# Fitting a helical minibinder to a restriction enzyme R protein domain

A surface that mixes hydrophobic and charged side chains poses two chemical problems at once. A binder must cover the nonpolar groups closely, and it must give any polar group it buries a partner to replace the lost water. The target here, a Type I restriction enzyme R protein N-terminal domain-containing protein from the Patescibacteria group, presented such a surface, built mostly from helices.

Target sequence: MINQTEIEFSRNLIKGKIAEVIFEQMMREEKRYTIIPFGYEHTMPMLAQYQHLVEIKHIIKNISEAPDFVLISEDKSKLFLVEIKYQSKLNIDKLKDHANKLLGKWECPWLFVVTPKGFYCGMSDWILKENSINELSENWVTKERQSKYLKLLKEFEK

The starting design was a minibinder of 66 residues in three helices: MEEVAELIRELIRIIPKEDELRILEELKREYERGAREVEDEDPEIAEEFREIAELIEDLIEDARRR

Folding the sequences together gives this model.
Amino acid sequence: MINQTEIEFSRNLIKGKIAEVIFEQMMREEKRYTIIPFGYEHTMPMLAQYQHLVEIKHIIKNISEAPDFVLISEDKSKLFLVEIKYQSKLNIDKLKDHANKLLGKWECPWLFVVTPKGFYCGMSDWILKENSINELSENWVTKERQSKYLKLLKEFEK
Amino acid sequence: MEEVAELIRELIRIIPKEDELRILEELKREYERGAREVEDEDPEIAEEFREIAELIEDLIEDARRR
Repeated sequence: MINQTEIEFSRNLIKGKIAEVIFEQMMREEKRYTIIPFGYEHTMPMLAQYQHLVEIKHIIKNISEAPDFVLISEDKSKLFLVEIKYQSKLNIDKLKDHANKLLGKWECPWLFVVTPKGFYCGMSDWILKENSINELSENWVTKERQSKYLKLLKEFEK
Repeated sequence: MEEVAELIRELIRIIPKEDELRILEELKREYERGAREVEDEDPEIAEEFREIAELIEDLIEDARRR
């Protein structure tokens, strides 16, 4: 049904935005990281108006597939490209699909996965090679903070 | 349309004020992109996505006035 397709698209889109908000707030609350929005929708809204041009369509598509954030470590020695995904239930096969698309265009970005049961984080090549993704380490975000933001996510679950 | 408006209101509730405009603009662009992607297959759904993008633009203007 047409209304169901619209609602499902909206739910997926909005849950993706919720996951991004949770990531940003959780990492900023740690007060150790620098978080920079990086993705096409974050940094280059002016280019979106030219998406109809055939010649530029390929270029804009490549830019639109950029990871969502740049994360800079506390000591400023490391920079990570991070793509945020929401999954209602962890699905490694879909994460492998995402990892494949990212690795074709970007230096080994990390996937950060938000689920109702917890947070997961892993390098794209690790996910492909090991067919798995690790739980978010308490050394990166405390268990207390992870629990706090998981409760916030559950306010949107029925 | 009403169910989608409710989802957007729930999202706004959790967004920090300093991020509200950025995230709403991103959401609007996603609906505009969705409309373009579905236009040939279902023009009625494409028009609904454009209507939602217009609703989001109204929310953006309200946020700018605050």

All structures and binding outcomes described here were computed, not measured. Each round mutated the best design so far, called the reference, and was compared with it. Target residues are always identified as such; all others belong to the binder.

## Charged and polar contacts across the site

In round 1, the binder underwent E48->H, and its complex with the target was predicted to form about as readily as before. On helix 3, E48 had lain against target E6, placing two negative charges together. Histidine replaced that pairing with a hydrogen bond and also touched target I2, while E3 lost contact with target I7. The gains and the loss may have offset each other, and E48 stayed.

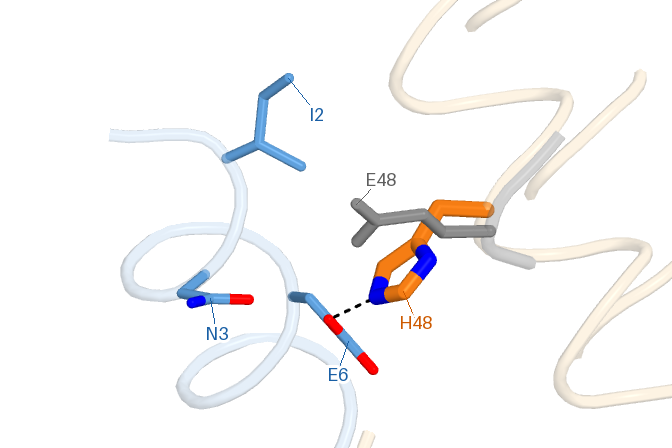
E48->H beside target I2, N3 and E6, with the old side chain gray, the new one orange and target residues blue. Throughout, dashed lines are the polar contacts of just the one model drawn; the text follows the consensus of the predictions, so the two can differ.

In round 2, I23->D did not appreciably alter the modelled association. Both side chains only grazed target V21 from helix 2, which may explain why a charge was tolerated in place of a hydrophobic group. The reference was unchanged.

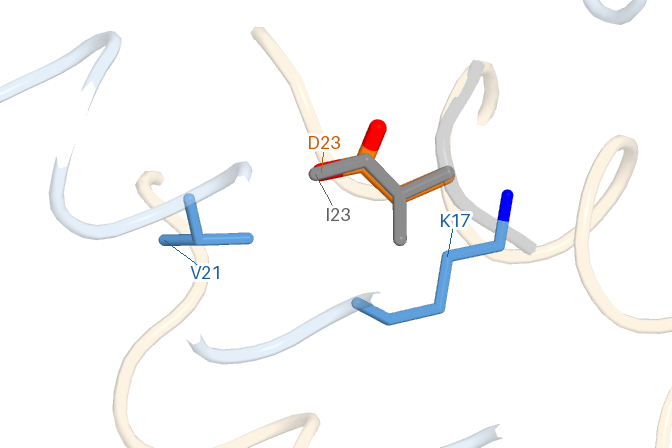
I23->D near target K17 and V21.

With E10->F, R22->A and E26->A in place in round 3, predicted binding was weaker than for the reference. E10 had rested on target F156, R22 had formed a salt bridge with target E24, and E26 had paired with target K17 while hydrogen bonding to target H42. The mutant could not be placed reliably on the target, so its contacts were unknown. Removing two salt bridges was a plausible cause, but the three effects could not be separated, and all three mutations were discarded.

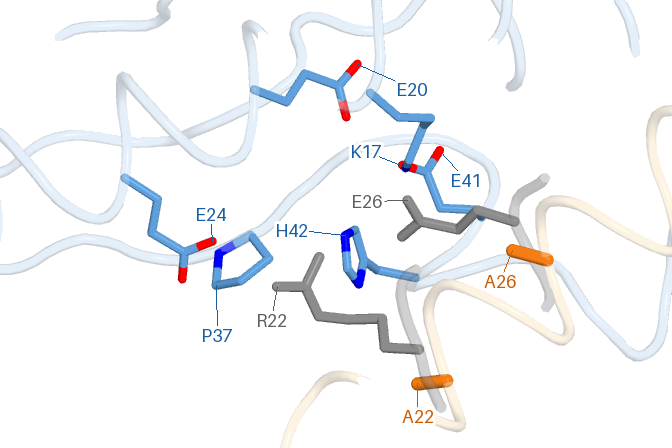
E26->A and R22->A among target K17, E20, E24, E41 and H42.

In round 4, P16->S and R36->Y yielded a binder expected to grip the target about as firmly as the reference. Serine kept little of the loop proline's contact with target Q25, and tyrosine lost the arginine's hydrogen bond to target Q51. In possible compensation, the backbone of I14 bonded to target Q25, and I15 and I23 settled against target V21. Neither mutation was kept.

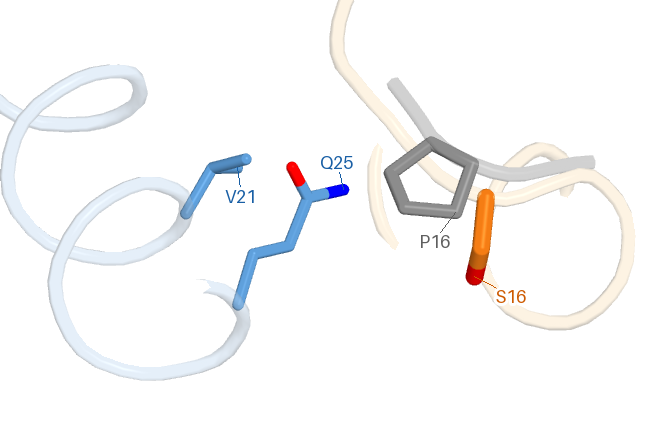
P16->S near target V21 and Q25.

## Helices 1 and 3 and the two ends of the target chain

The round 5 binder, with E3->D, I14->S and I45->V, roughly matched the reference in predicted binding. Aspartate preserved the contact with target I7. Serine still touched target F156 but no longer reached target I18, and valine gave up the contacts with target I2 and T5. New packing of L11 on target I14 and of I23 on target V21 may have made up for the smaller side chains. The reference stood.

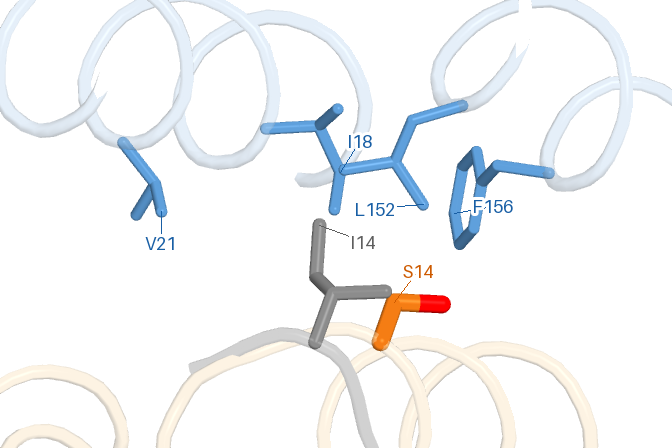
I14->S facing target I18, V21, L152 and F156.

Round 6 introduced E10->R and F49->L, giving what was predicted to be a better binder than the reference. Like the glutamate, R10 lay against target F156, but it also hydrogen bonded to the backbone of target F156 and K158. Arginine suits such a chain end because its long side chain can donate hydrogen bonds to exposed carbonyl oxygens, which glutamate cannot. L49 kept the phenylalanine's contact with target F9 while withdrawing from target E6. This round alone could not divide the credit, and both mutations entered the reference.

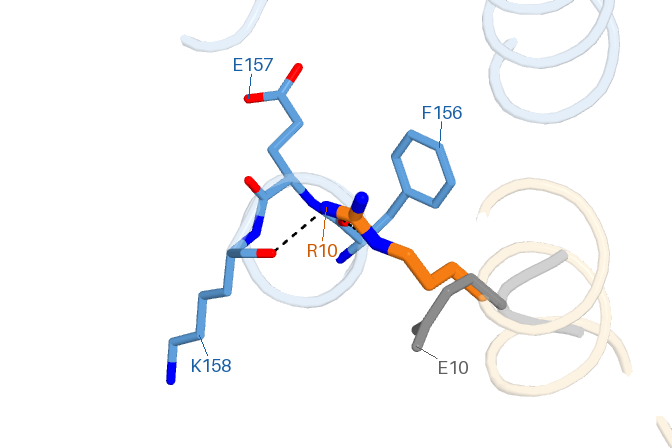
E10->R beside target F156, E157 and K158.

When the binder underwent I14->Y in round 7, the complex was predicted to form more readily. Tyrosine covered the same target residues as isoleucine had in this reference, I18, L152 and F156, and its backbone gained a hydrogen bond to target Q25. Nearby, L11 met target I14 and D19 formed a salt bridge with target R28. The broad aromatic ring probably fitted this hydrophobic patch better, and Y14 was carried forward.

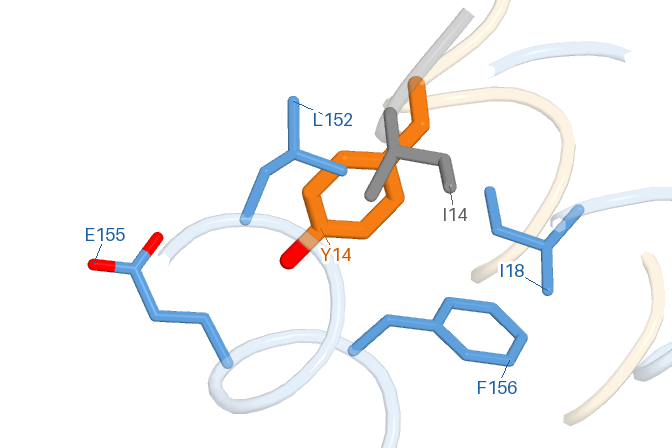
I14->Y against target I18, L152, E155 and F156.

In round 8, I45->L strengthened the modelled association relative to the reference. The side chain's contact moved from target T5 to target E6, and R33 gained a hydrogen bond to target S64. Leucine and isoleucine have the same size but branch at different carbons, so the gain probably came from shape. L45 joined the reference.

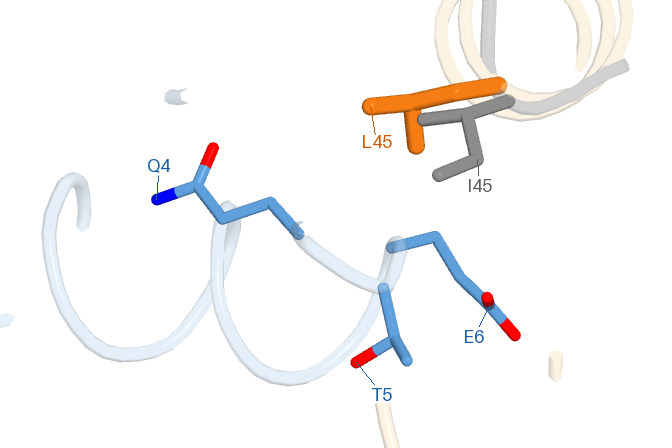
I45->L beside target Q4, T5 and E6.

## Acidic side chains on helices 2 and 3

With E37->D and E48->G in place in round 9, computed binding was about the same as for the reference. Neither acid at position 37 made a lasting contact. Glycine removed the negative charge next to target E6, but also most of the packing there, and I52 lost its contact with the same residue. Relief of repulsion may have been balanced by lost packing, and neither mutation was adopted.

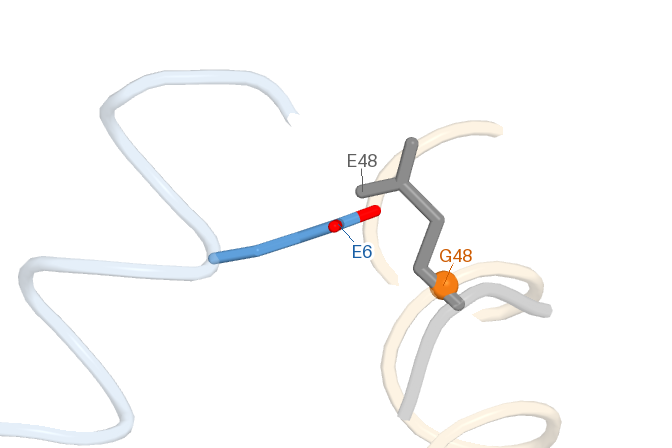
E48->G opposite target E6.

In round 10, E44->S yielded a binder predicted to hold the target about as firmly as the reference. Neither glutamate nor serine engaged the target consistently, so there was apparently little to gain or lose. E44 remained.

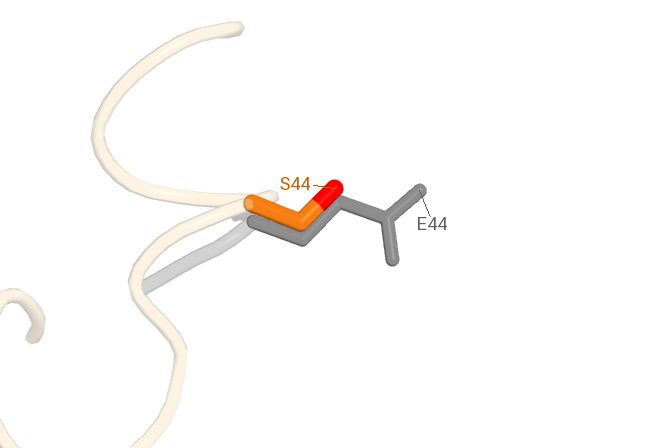
E44->S, with no target residue close enough to be drawn.

## Helices 1 and 2 along the target surface

The round 11 binder, with R10->L, fell far short of the reference in predicted binding. In the reference, R10 hydrogen bonded to the backbone of target E155, F156 and K158. Leucine still lay against target F156, but its side chain could make none of those bonds, and the bond from R33 to target S64 also disappeared. Hydrophobic contact alone therefore seemed a poor substitute for arginine's hydrogen bonds, and R10 was retained.

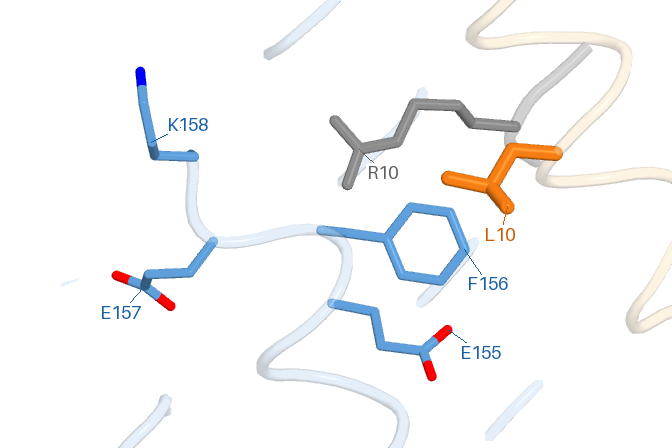
R10->L beside target E155, F156, E157 and K158.

Round 12 placed E37->Y in the binder, which was predicted to be on par with the reference. Tyrosine found no stable partner, just as glutamate and aspartate had found none, and it was not kept. The bond from R33 to target S64 was lost here too, without evident cost, suggesting that it had not been the main cause of the large drop in round 11.

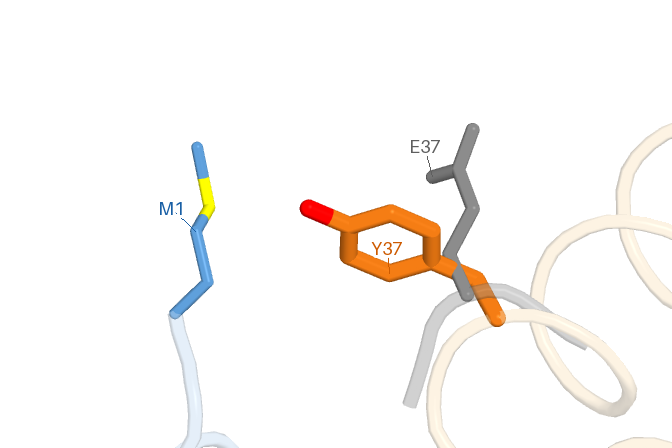
E37->Y near target M1.

After L7->M and L27->H in round 13, the complex was expected to form about as readily as before. L7 had packed against target S10 and R11, whereas methionine only brushed them and their neighbours. Histidine preserved the contacts of L27 with target L13 and I14, perhaps because its flat ring can pack despite being polar. The pair was tolerated but not carried forward.

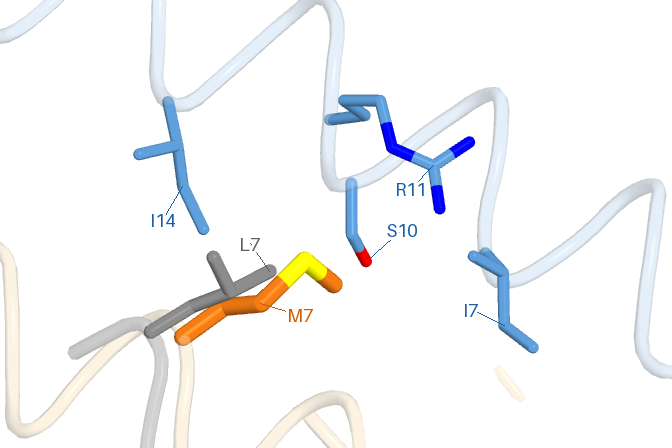
L7->M among target I7, S10, R11 and I14.

## Around the target's N-terminal helix

In round 14, E41->M and E48->H weakened the predicted association relative to the reference. The binder's E41 had touched target I2, whereas methionine made no lasting contact. H48 left target E6, touched target I2 and hydrogen bonded to target S10. Helix 1 lost contacts with target I7 and S10, while new ones formed with target I14 and V21. Since E48->H alone had been neutral, E41->M or the combination was the likelier cause, although the reference had changed since round 1. Both were set aside.

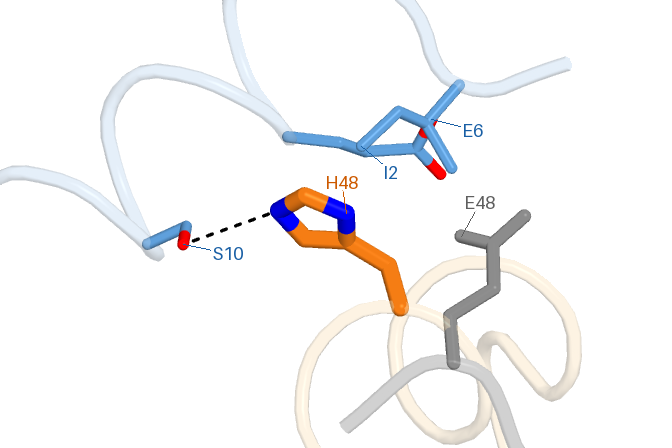
E48->H near target I2, E6 and S10.

With L49->F in place in round 15, predicted binding was weaker than for the reference. This reversal isolated one of the round 6 mutations. Both residues contacted target F9, but phenylalanine also pressed on target E6, and three polar links from helix 2 vanished: R29 to the backbone of target E41, E30 to target K17, and R33 to target S64. The bulkier ring may have changed how the whole binder was seated. L49 stayed.

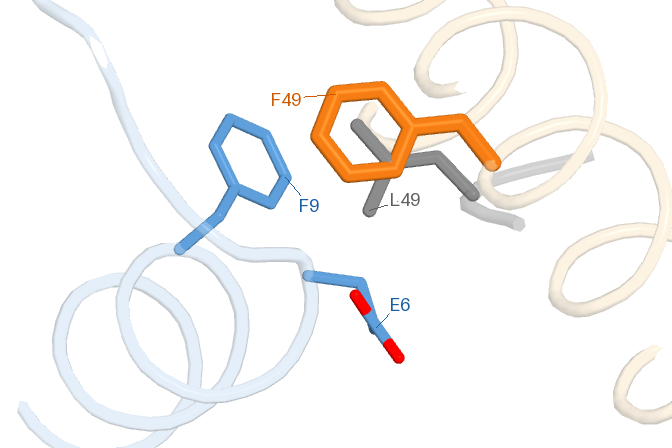
L49->F against target E6 and F9.

In round 16, E48->N gave a binder expected to grip the target about as firmly as the reference. Asparagine kept the packing against target E6 and replaced the repulsion with a hydrogen bond, but it was not adopted. Together with rounds 1 and 9, this suggested that removing the charge at position 48 was not enough to help.

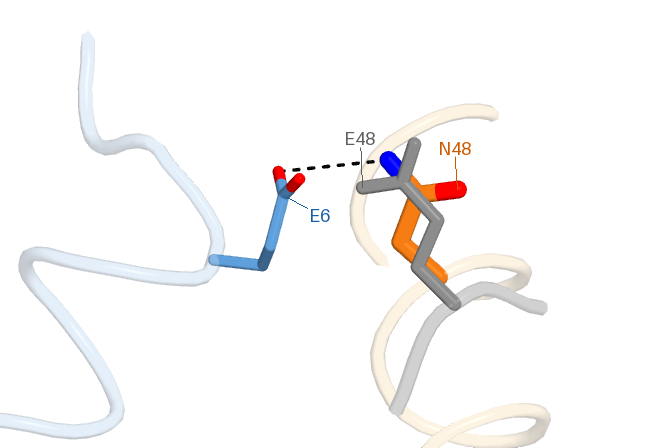
E48->N beside target E6.

The round 17 binder, with G34->A, E48->H and I52->V, was predicted to outbind the reference. Alanine's methyl group rested on target F9, which glycine had scarcely reached, and alanine also generally stabilizes a helix better than glycine. H48 again left target E6 for target I2 and a hydrogen bond to target S10. Valine gave up the isoleucine's contact with target E6 and only skimmed target S10. Elsewhere, I8, I23 and L27 gained packing on target I14, V21 and K17, respectively, while E3 and V4 lost contacts. H48 had made similar contacts in the poorer design of round 14, so its hydrogen bond alone seemed an insufficient explanation. No single mutation could be credited, and all three were kept.

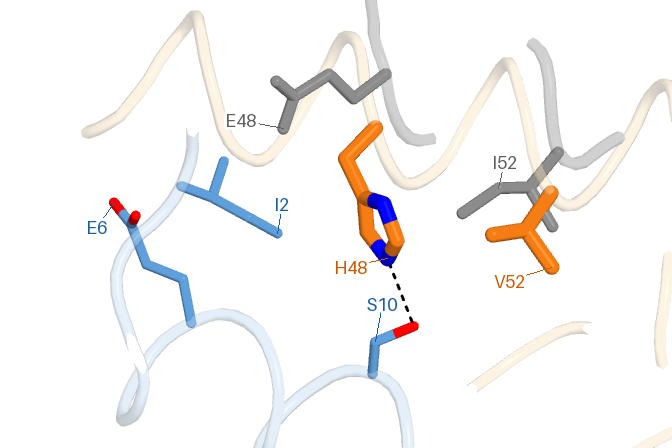
E48->H and I52->V near target I2, E6 and S10.

## The assembled interface

The best design was that of round 17, carrying E10->R, I14->Y, G34->A, I45->L, E48->H, F49->L and I52->V. Its predicted binding was far better than that of the starting design, and its interface was modelled with confidence.

Final sequence: MEEVAELIRRLIRYIPKEDELRILEELKREYERAAREVEDEDPELAEHLREVAELIEDLIEDARRR

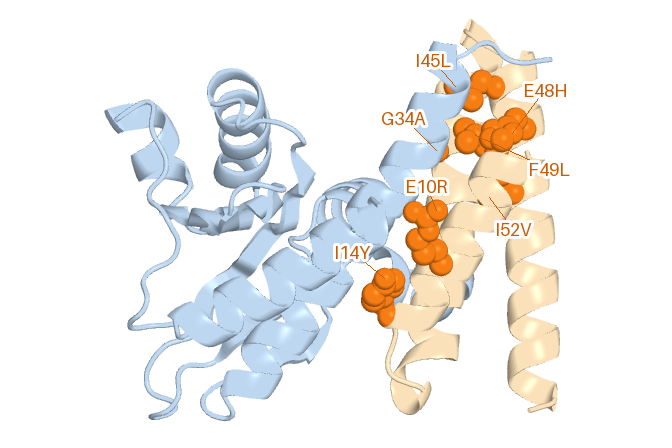
The whole final complex, with the target pale blue, the binder pale orange and side chains that differ from the start shown as orange spheres.

At the target's C-terminal end, the predictions favored arginine at position 10, able both to lie on target F156 and to donate hydrogen bonds to the backbone. Beside it, they favored aromatic tyrosine at position 14, over target I18, L152 and F156. At the target's N-terminal helix, they favored leucines at positions 45 and 49 around target F9, along with A34, H48 and V52 as a set.

Between these patches, L7, I8, L11, I23 and Y31 covered a nonpolar strip formed by target L13, I14, I18 and V21. Salt bridges joined D19 to target R28, R22 to target E24, E26 and E30 to target K17, and R33 to target E41, although none was tested alone. Substitutions at positions 37 and 44, which made no lasting contact, offered nothing.

The predictions argued most strongly against replacing R10 with a purely hydrophobic leucine. They also disfavored a bulky phenylalanine at position 49, the pairing of E41->M with E48->H, and the removal of the R22 and E26 charges together with E10->F.